# Nanobody substitutions against PqqD

The target is coenzyme PQQ synthesis protein D (PqqD) from Victivallales.

Target sequence: MKVNPEIILREEFDGSAFLFNPDDGQIFGLNPTAKFIWKSLARDETPEQILAGLAEHSASPLPPEAEKDLNDFLLQLQDKGYLSRN

Starting nanobody, numbered sequentially along the chain: QVQLQESGGGLVQPGGSLRLSCAASGFTLDDYLMSWVRQAPGEGREWVSYIFPRSDDTYYADSVKGRFTIARDNVKNTLYLLMDSLKSDDTAVYYCARYELPRSGRFQGDEFAVWGQGTQVTVSS

A model of the two together, with the target as the first chain:
């Protein structure tokens, strides 16, 4: 899976970000955790590596649903054309 | 209570100009991603322009580049769309929108927006 290279990441002062597609005006808001995931995908990290990074950077243990929530988020990014399926 | 009120629409001939205003209440415009979006009869909504929070970074749809300008007046808490060289294809209801950031504690991104009521622009010869 690869990030769409035409997508612009705009980081905001409060630690959030937007993904922006200048071709069609699609905007997609990222909280700080989602921003971390996006940057990890841009480094070609696997879902397993991303989960490990989330656990390492979290002040509390990840909730039991974290892997499912990550996979749901990755599918959402794929459905919107931000992330390739394969 | 967050409110957006658009104004400044009307009937104009091709080649004409209009300035749309979006008065915001209940929040500070400079803190949010703001947008103009339009909807022509029988069509879906089309993004026109963005202006990013706490910056002058602006982006435009290809169909309006060089003709439209988005601007923010933080003193009046008002968003503008200056439209020049209007064409019949610009006929639409124009909405101002405020985009929300995702709720804390979720992985997901979101595209929640608060919309105004819209103002009609009609370009007709």
């Amino acid at each position: 899976m690869k990030v769409n290279p035409e997508i612009i990441l705009r980081e905001e002062f409060d630690g959030s970000a937007f993904l922006f597609n200048p071709d069609d005006g699609q905007i997609f808001g990222l909280n700080p955790t989602a921003k971390f995931i996006w940057k990890s995908l841009a480094r070609d990290e696997t879902p397993e590596q991303i989960l490990a990074g989330l656990a390492e950077h979290s002040a509390s243990p990840l909730p039991p649903e974290a892997e499912k929530d990550l996979n749901d988020f990755l599918l959402q990014l794929q459905d919107k054309g931000y992330l390739s399926r394969n | 209570q967050v409110q957006l009120q658009e104004s400044g629409g009307g009937l104009v001939q091709p080649g004409g100009s209009l300035r749309l205003s979006c008065a915001a209440s209940g929040f500070t415009l400079d803190d949010y991603l703001m947008s103009w979006v339009r909807q022509a009869p029988g069509e879906g909504r089309e993004w026109v322009s963005y202006i990013f929070p706490r910056s002058d970074d602006t982006y435009y749809a290809d169909s309006v580049k060089g003709r439209f300008t988005i601007a923010r007046d933080n003193v009046k808490n008002t968003l503008y769309l200056l439209m020049d060289s209007l064409k019949s294809d610009d006929t639409a209801v124009y909405y101002c929108a405020r985009y929300e950031l995702p709720r804390s504690g979720r992985f997901q991104g979101d595209e929640f927006a608060v919309w105004g009521q819209g103002t009609q622009v009609t370009v007709s010869s």

All structures and effects on binding are a prediction model's presumably reasonable guesses, not measurements.

## L33->H

Q: What does histidine do at binder position 33, in CDR1?

A: It is expected to hurt. Leucine rests against target F18 and I27, so a polar ring may suit this hydrophobic patch poorly. The model cannot place the variant reliably, and the starting design remains the reference.

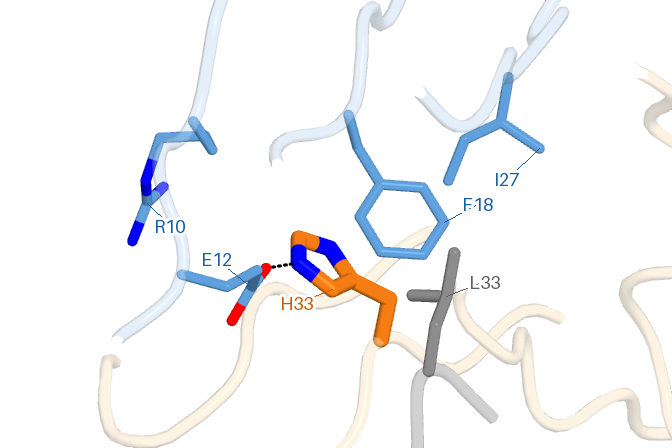
L33->H near target F18 and I27, with the old side chain gray, the new one orange and target residues blue. Only one of the repeated predictions is pictured each time, with dashes for its possible hydrogen bonds; some don't hold up in repeat predictions, and the text doesn't count them.

## S104->D/R106->Y

Q: How do aspartate and tyrosine fare together in CDR3?

A: The modelled interface improves, making this the reference. Y106 trades a backbone hydrogen bond to target N31 for packing against T33, L54 and D69, while D104, like serine, only grazes N31. Binder Y99 gains contacts and F107 loses some. Neither substitution can be credited alone.

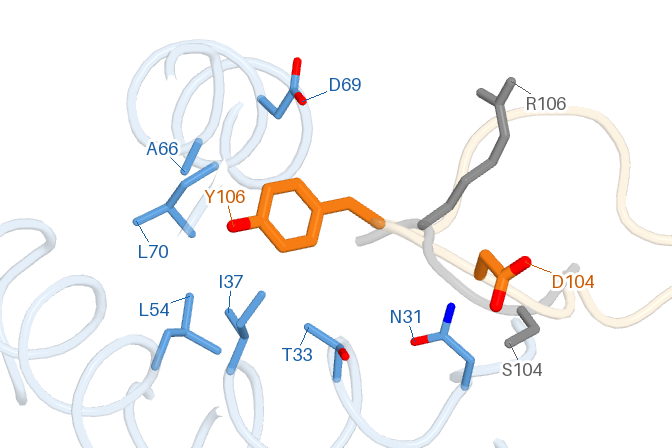
S104->D/R106->Y with target N31, T33, L54 and D69.

## R103->L/G109->L

Q: What follows from adding two leucines to CDR3?

A: The pair is predicted to be damaging. L103 loses arginine's faint contact with target N31. L109 reaches target F28 and F73, where glycine only skimmed Q76, but binder Y99 loses its hydrogen bond to target G29. The added bulk may disturb the loop's fit.

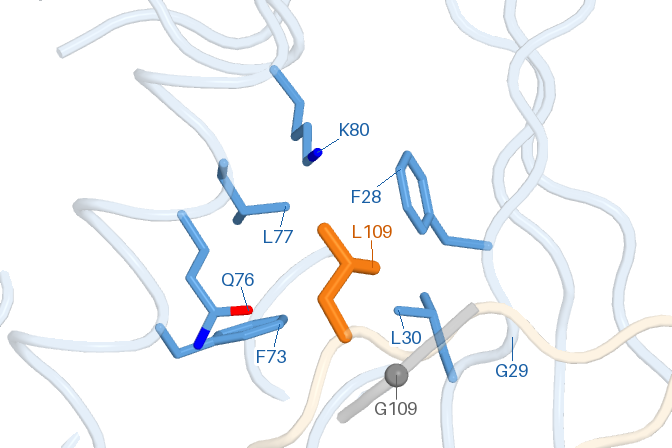
G109->L near target F28 and F73, with the old binder overlaid on the new pose.

## Y99->L

Q: What happens when leucine replaces this CDR3 tyrosine?

A: The modelled interface deteriorates. Tyrosine lies against target F18, I27, F28 and G29 and hydrogen-bonds to the G29 backbone. Losing its ring and hydroxyl probably matters, though the variant's placement is uncertain.

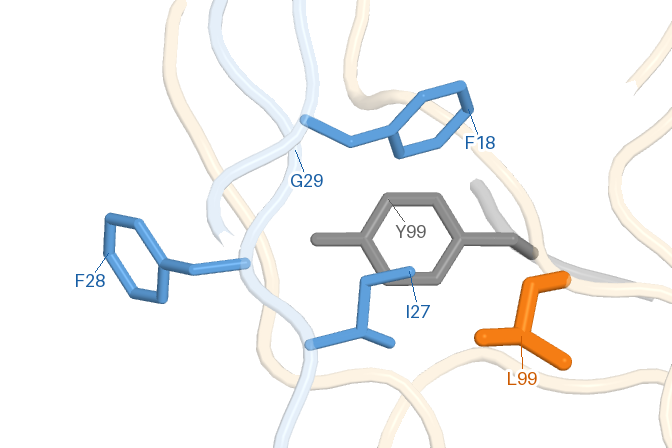
Y99->L with target F18, I27, F28 and G29.

## F52->W

Q: How does a larger aromatic fare in CDR2?

A: Tryptophan is expected to hurt. It keeps contact with target R10 but exchanges F18 and I27 for F20. Binder P53 and F112 also lose packing, suggesting that the larger ring shifts its neighbours on the target's strands.

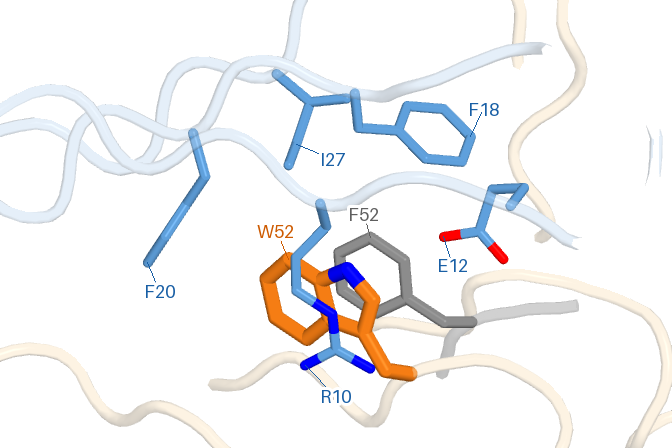
F52->W with target R10, F18, F20 and I27.

## D110->G

Q: What comes of removing this CDR3 side chain?

A: Glycine is predicted to be advantageous and joins the reference. D110 had no stable contact in the previous reference, whereas G110 restores the starting design's backbone hydrogen bond with target G29. Binder F107 also regains target T33 and L70. Glycine's flexibility plausibly lets the loop settle.

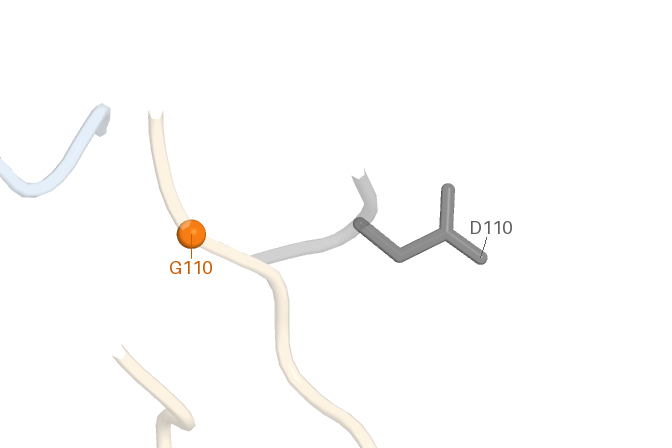
D110->G, with the old binder overlaid on the new pose and no target residue near enough to draw.

## Y106->R

Q: What if CDR3 position 106 returns to arginine?

A: The reversal is expected to help and is carried forward. Both residues now bond to target N31 through their backbone, but with arginine, binder D104 and G105 gain hydrogen bonds to target T33. The benefit appears indirect, through the loop's shape.

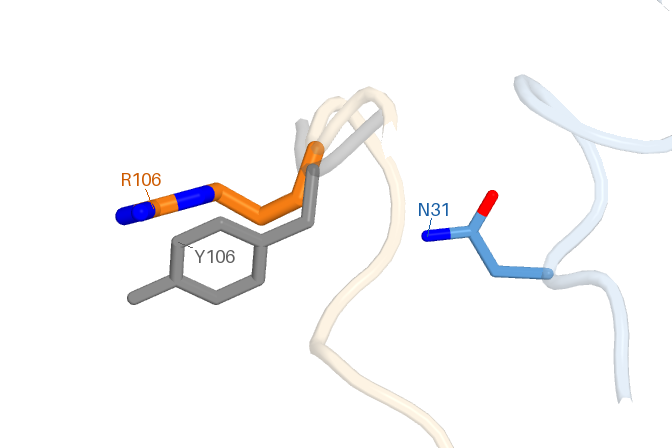
Y106->R beside target N31.

## Q108->F

Q: How does phenylalanine compare with glutamine at CDR3 position 108?

A: It is predicted to be damaging. Both residues only brush the target around N31 and F73, so the ring adds no firm packing. Meanwhile, binder R103 loses its backbone bond to target N31, and F107 loses target A66.

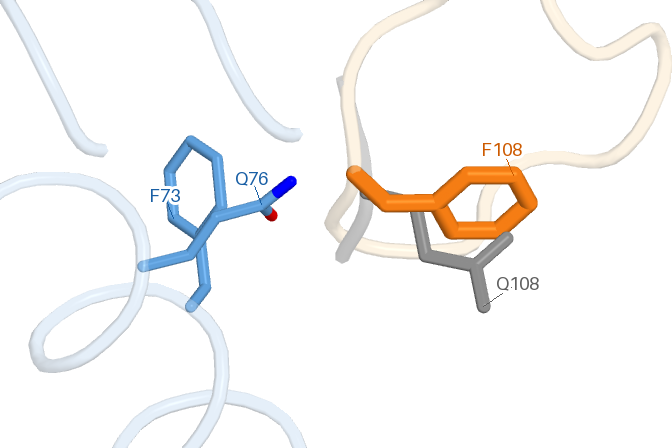
Q108->F with target F73 and Q76.

## L101->G

Q: What does glycine do at CDR3 position 101?

A: The modelled interface deteriorates. Leucine covers target G29 and L30, while glycine makes no lasting contact. Binder R103 and D104 also lose hydrogen bonds, so leucine may brace the following stretch of loop.

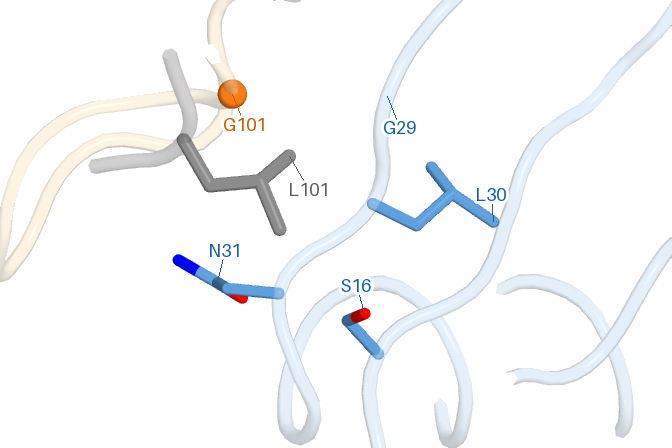
L101->G with target S16, G29, L30 and N31.

## Y99->W/Q108->Y

Q: What is the effect of enlarging both CDR3 residues?

A: This design is expected to hurt greatly. W99 contacts target F18 and I27 but lacks tyrosine's bond to G29. Y108 turns glancing contacts into packing against target F28, F73 and Q76, yet binder L101, R103 and D104 lose contacts. Either substitution could be responsible.

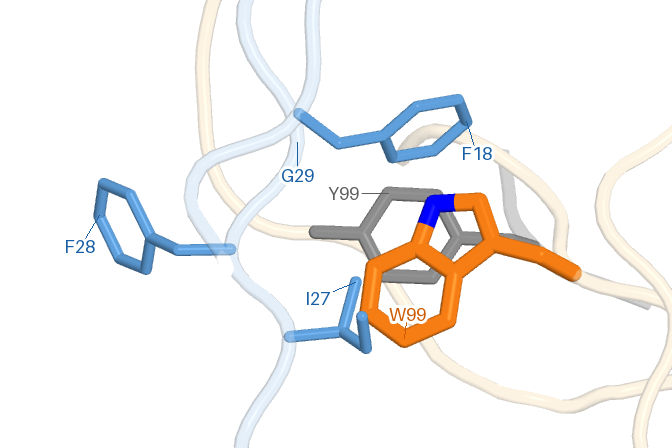
Y99->W with target F18, I27, F28 and G29.

## G110->T

Q: How does threonine fare at CDR3 position 110?

A: The modelled interface deteriorates sharply. The backbone bond with target G29 disappears, leaving only faint contact with F28 and G29, although binder G109 gains a bond to target Q76. A branched side chain probably restricts a conformation that glycine adopts easily.

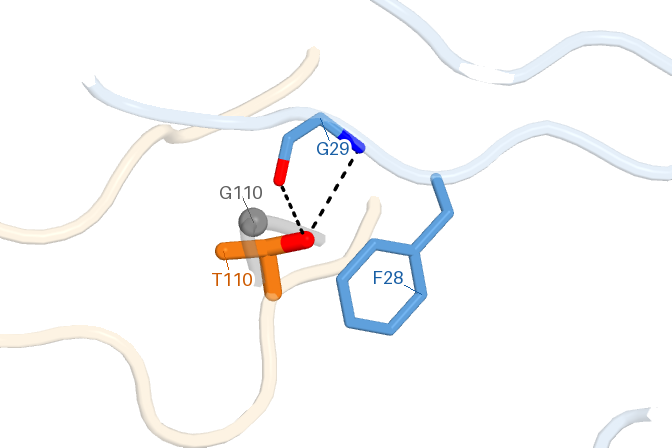
G110->T with target F28 and G29.

## Y50->R/D104->L

Q: What results from arginine in CDR2 and leucine in CDR3?

A: Together they are predicted to be damaging. R50 keeps target I27 and bonds to the D24 backbone, but gives up tyrosine's contacts with F20 and G25. Leucine's side chain cannot reproduce aspartate's hydrogen bonds to target T33. Their separate costs are unknown.

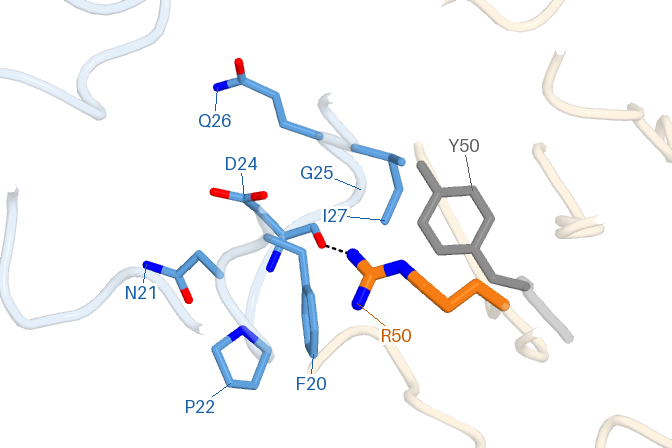
Y50->R with target F20, D24, G25 and I27.

## F52->W/Y99->H

Q: What happens when rings change in both CDR2 and CDR3?

A: The combination is predicted to be severely damaging. W52 exchanges target I27 for F20, while H99 keeps only target F18 and loses the G29 bond. Tryptophan alone was less harmful in an earlier reference, so histidine may add to the loss.

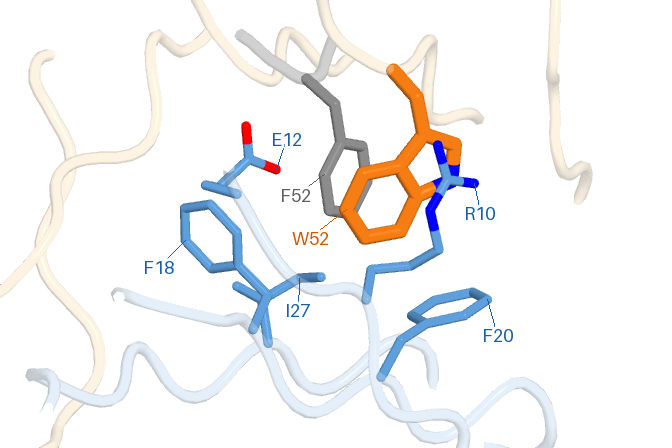
F52->W among target R10, E12, F18, F20 and I27.

## D104->T

Q: How does a neutral polar residue fare at CDR3 position 104?

A: Threonine is expected to hurt. Aspartate sits against target P32 and bonds to the backbone and side chain of T33, whereas threonine merely grazes N31. These target residues lie at the start of a helix, where exposed backbone NH groups likely favor a carboxylate.

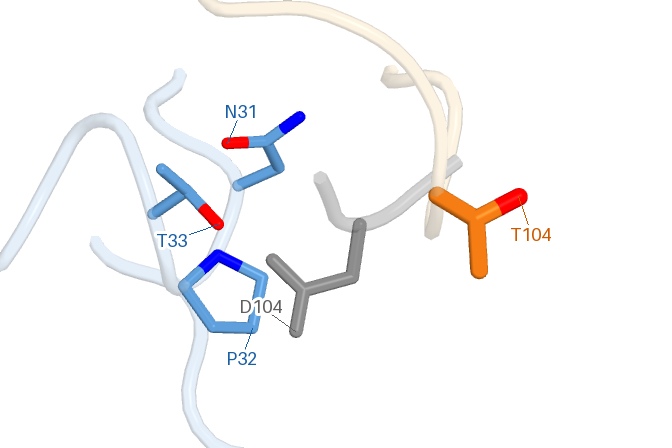
D104->T with target N31, P32 and T33.

## R103->E

Q: What does reversing this CDR3 charge do?

A: It is predicted to be tolerated, with little change, and the reference keeps arginine. Either residue bonds to target N31 through its backbone, which may explain why charge matters little here.

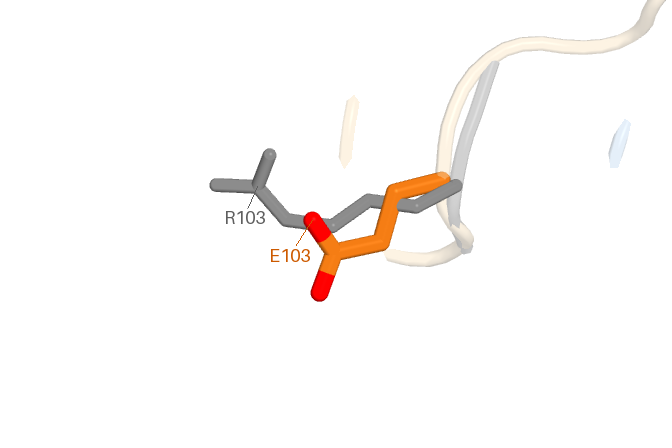
R103->E, with no target residue near enough to draw.

## Y99->F/F107->L

Q: What follows from trimming both CDR3 aromatics?

A: The modelled interface deteriorates. F99 contacts target F18 and I27 but, lacking the hydroxyl, loses the G29 bond. L107 keeps target T33 and F73 and adds A34, but no longer reaches I37, L54, A66, D69 or L70. Both losses plausibly contribute.

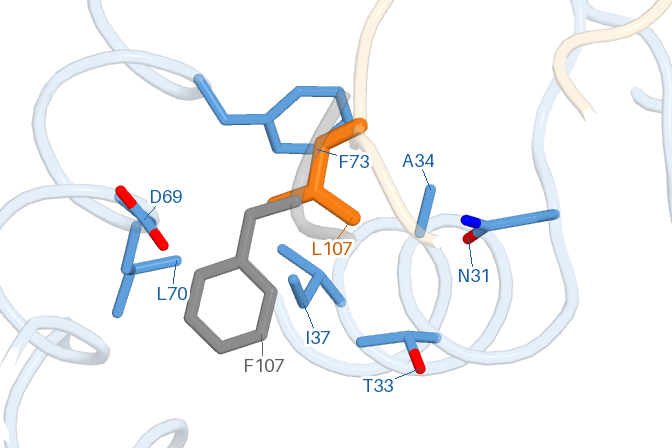
F107->L with target T33, A34, I37, L70 and F73.

## S104->D/D110->G in the final design

The best design carries S104->D/D110->G, with position 106 back at arginine. Its modelled interface improves greatly over the start and is predicted with moderate confidence.

Final sequence: QVQLQESGGGLVQPGGSLRLSCAASGFTLDDYLMSWVRQAPGEGREWVSYIFPRSDDTYYADSVKGRFTIARDNVKNTLYLLMDSLKSDDTAVYYCARYELPRDGRFQGGEFAVWGQGTQVTVSS

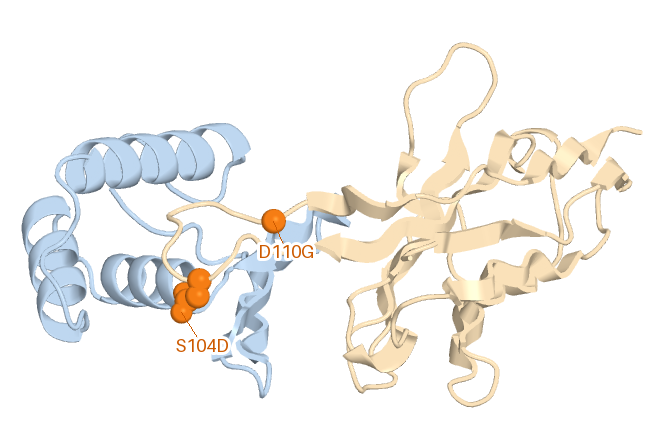
The final complex, with the target pale blue, the binder pale orange and S104->D/D110->G marked by orange spheres.

## What this target wants

The predictions favor a CDR3 that hydrogen-bonds along target G29 to T33. That means tyrosine at binder position 99 and glycine at 110 for G29, aspartate at 104 for the helix start, and leucine at 101 against L30. Binder F107 supplies an aromatic ring among the target's helices, though it is never varied alone.

On the target's strands, the predictions favor keeping binder L33, Y50 and F52 over hydrophobic F18, F20 and I27. Binder S55 and D57, both untested, provide polar partners for target R10.

The predictions disfavor histidine at binder position 33, tryptophan at 52, every tested replacement of Y99, aromatics at 108 and especially threonine at 110. Extra hydrophobic packing does not appear to pay when the loop loses hydrogen bonds in exchange.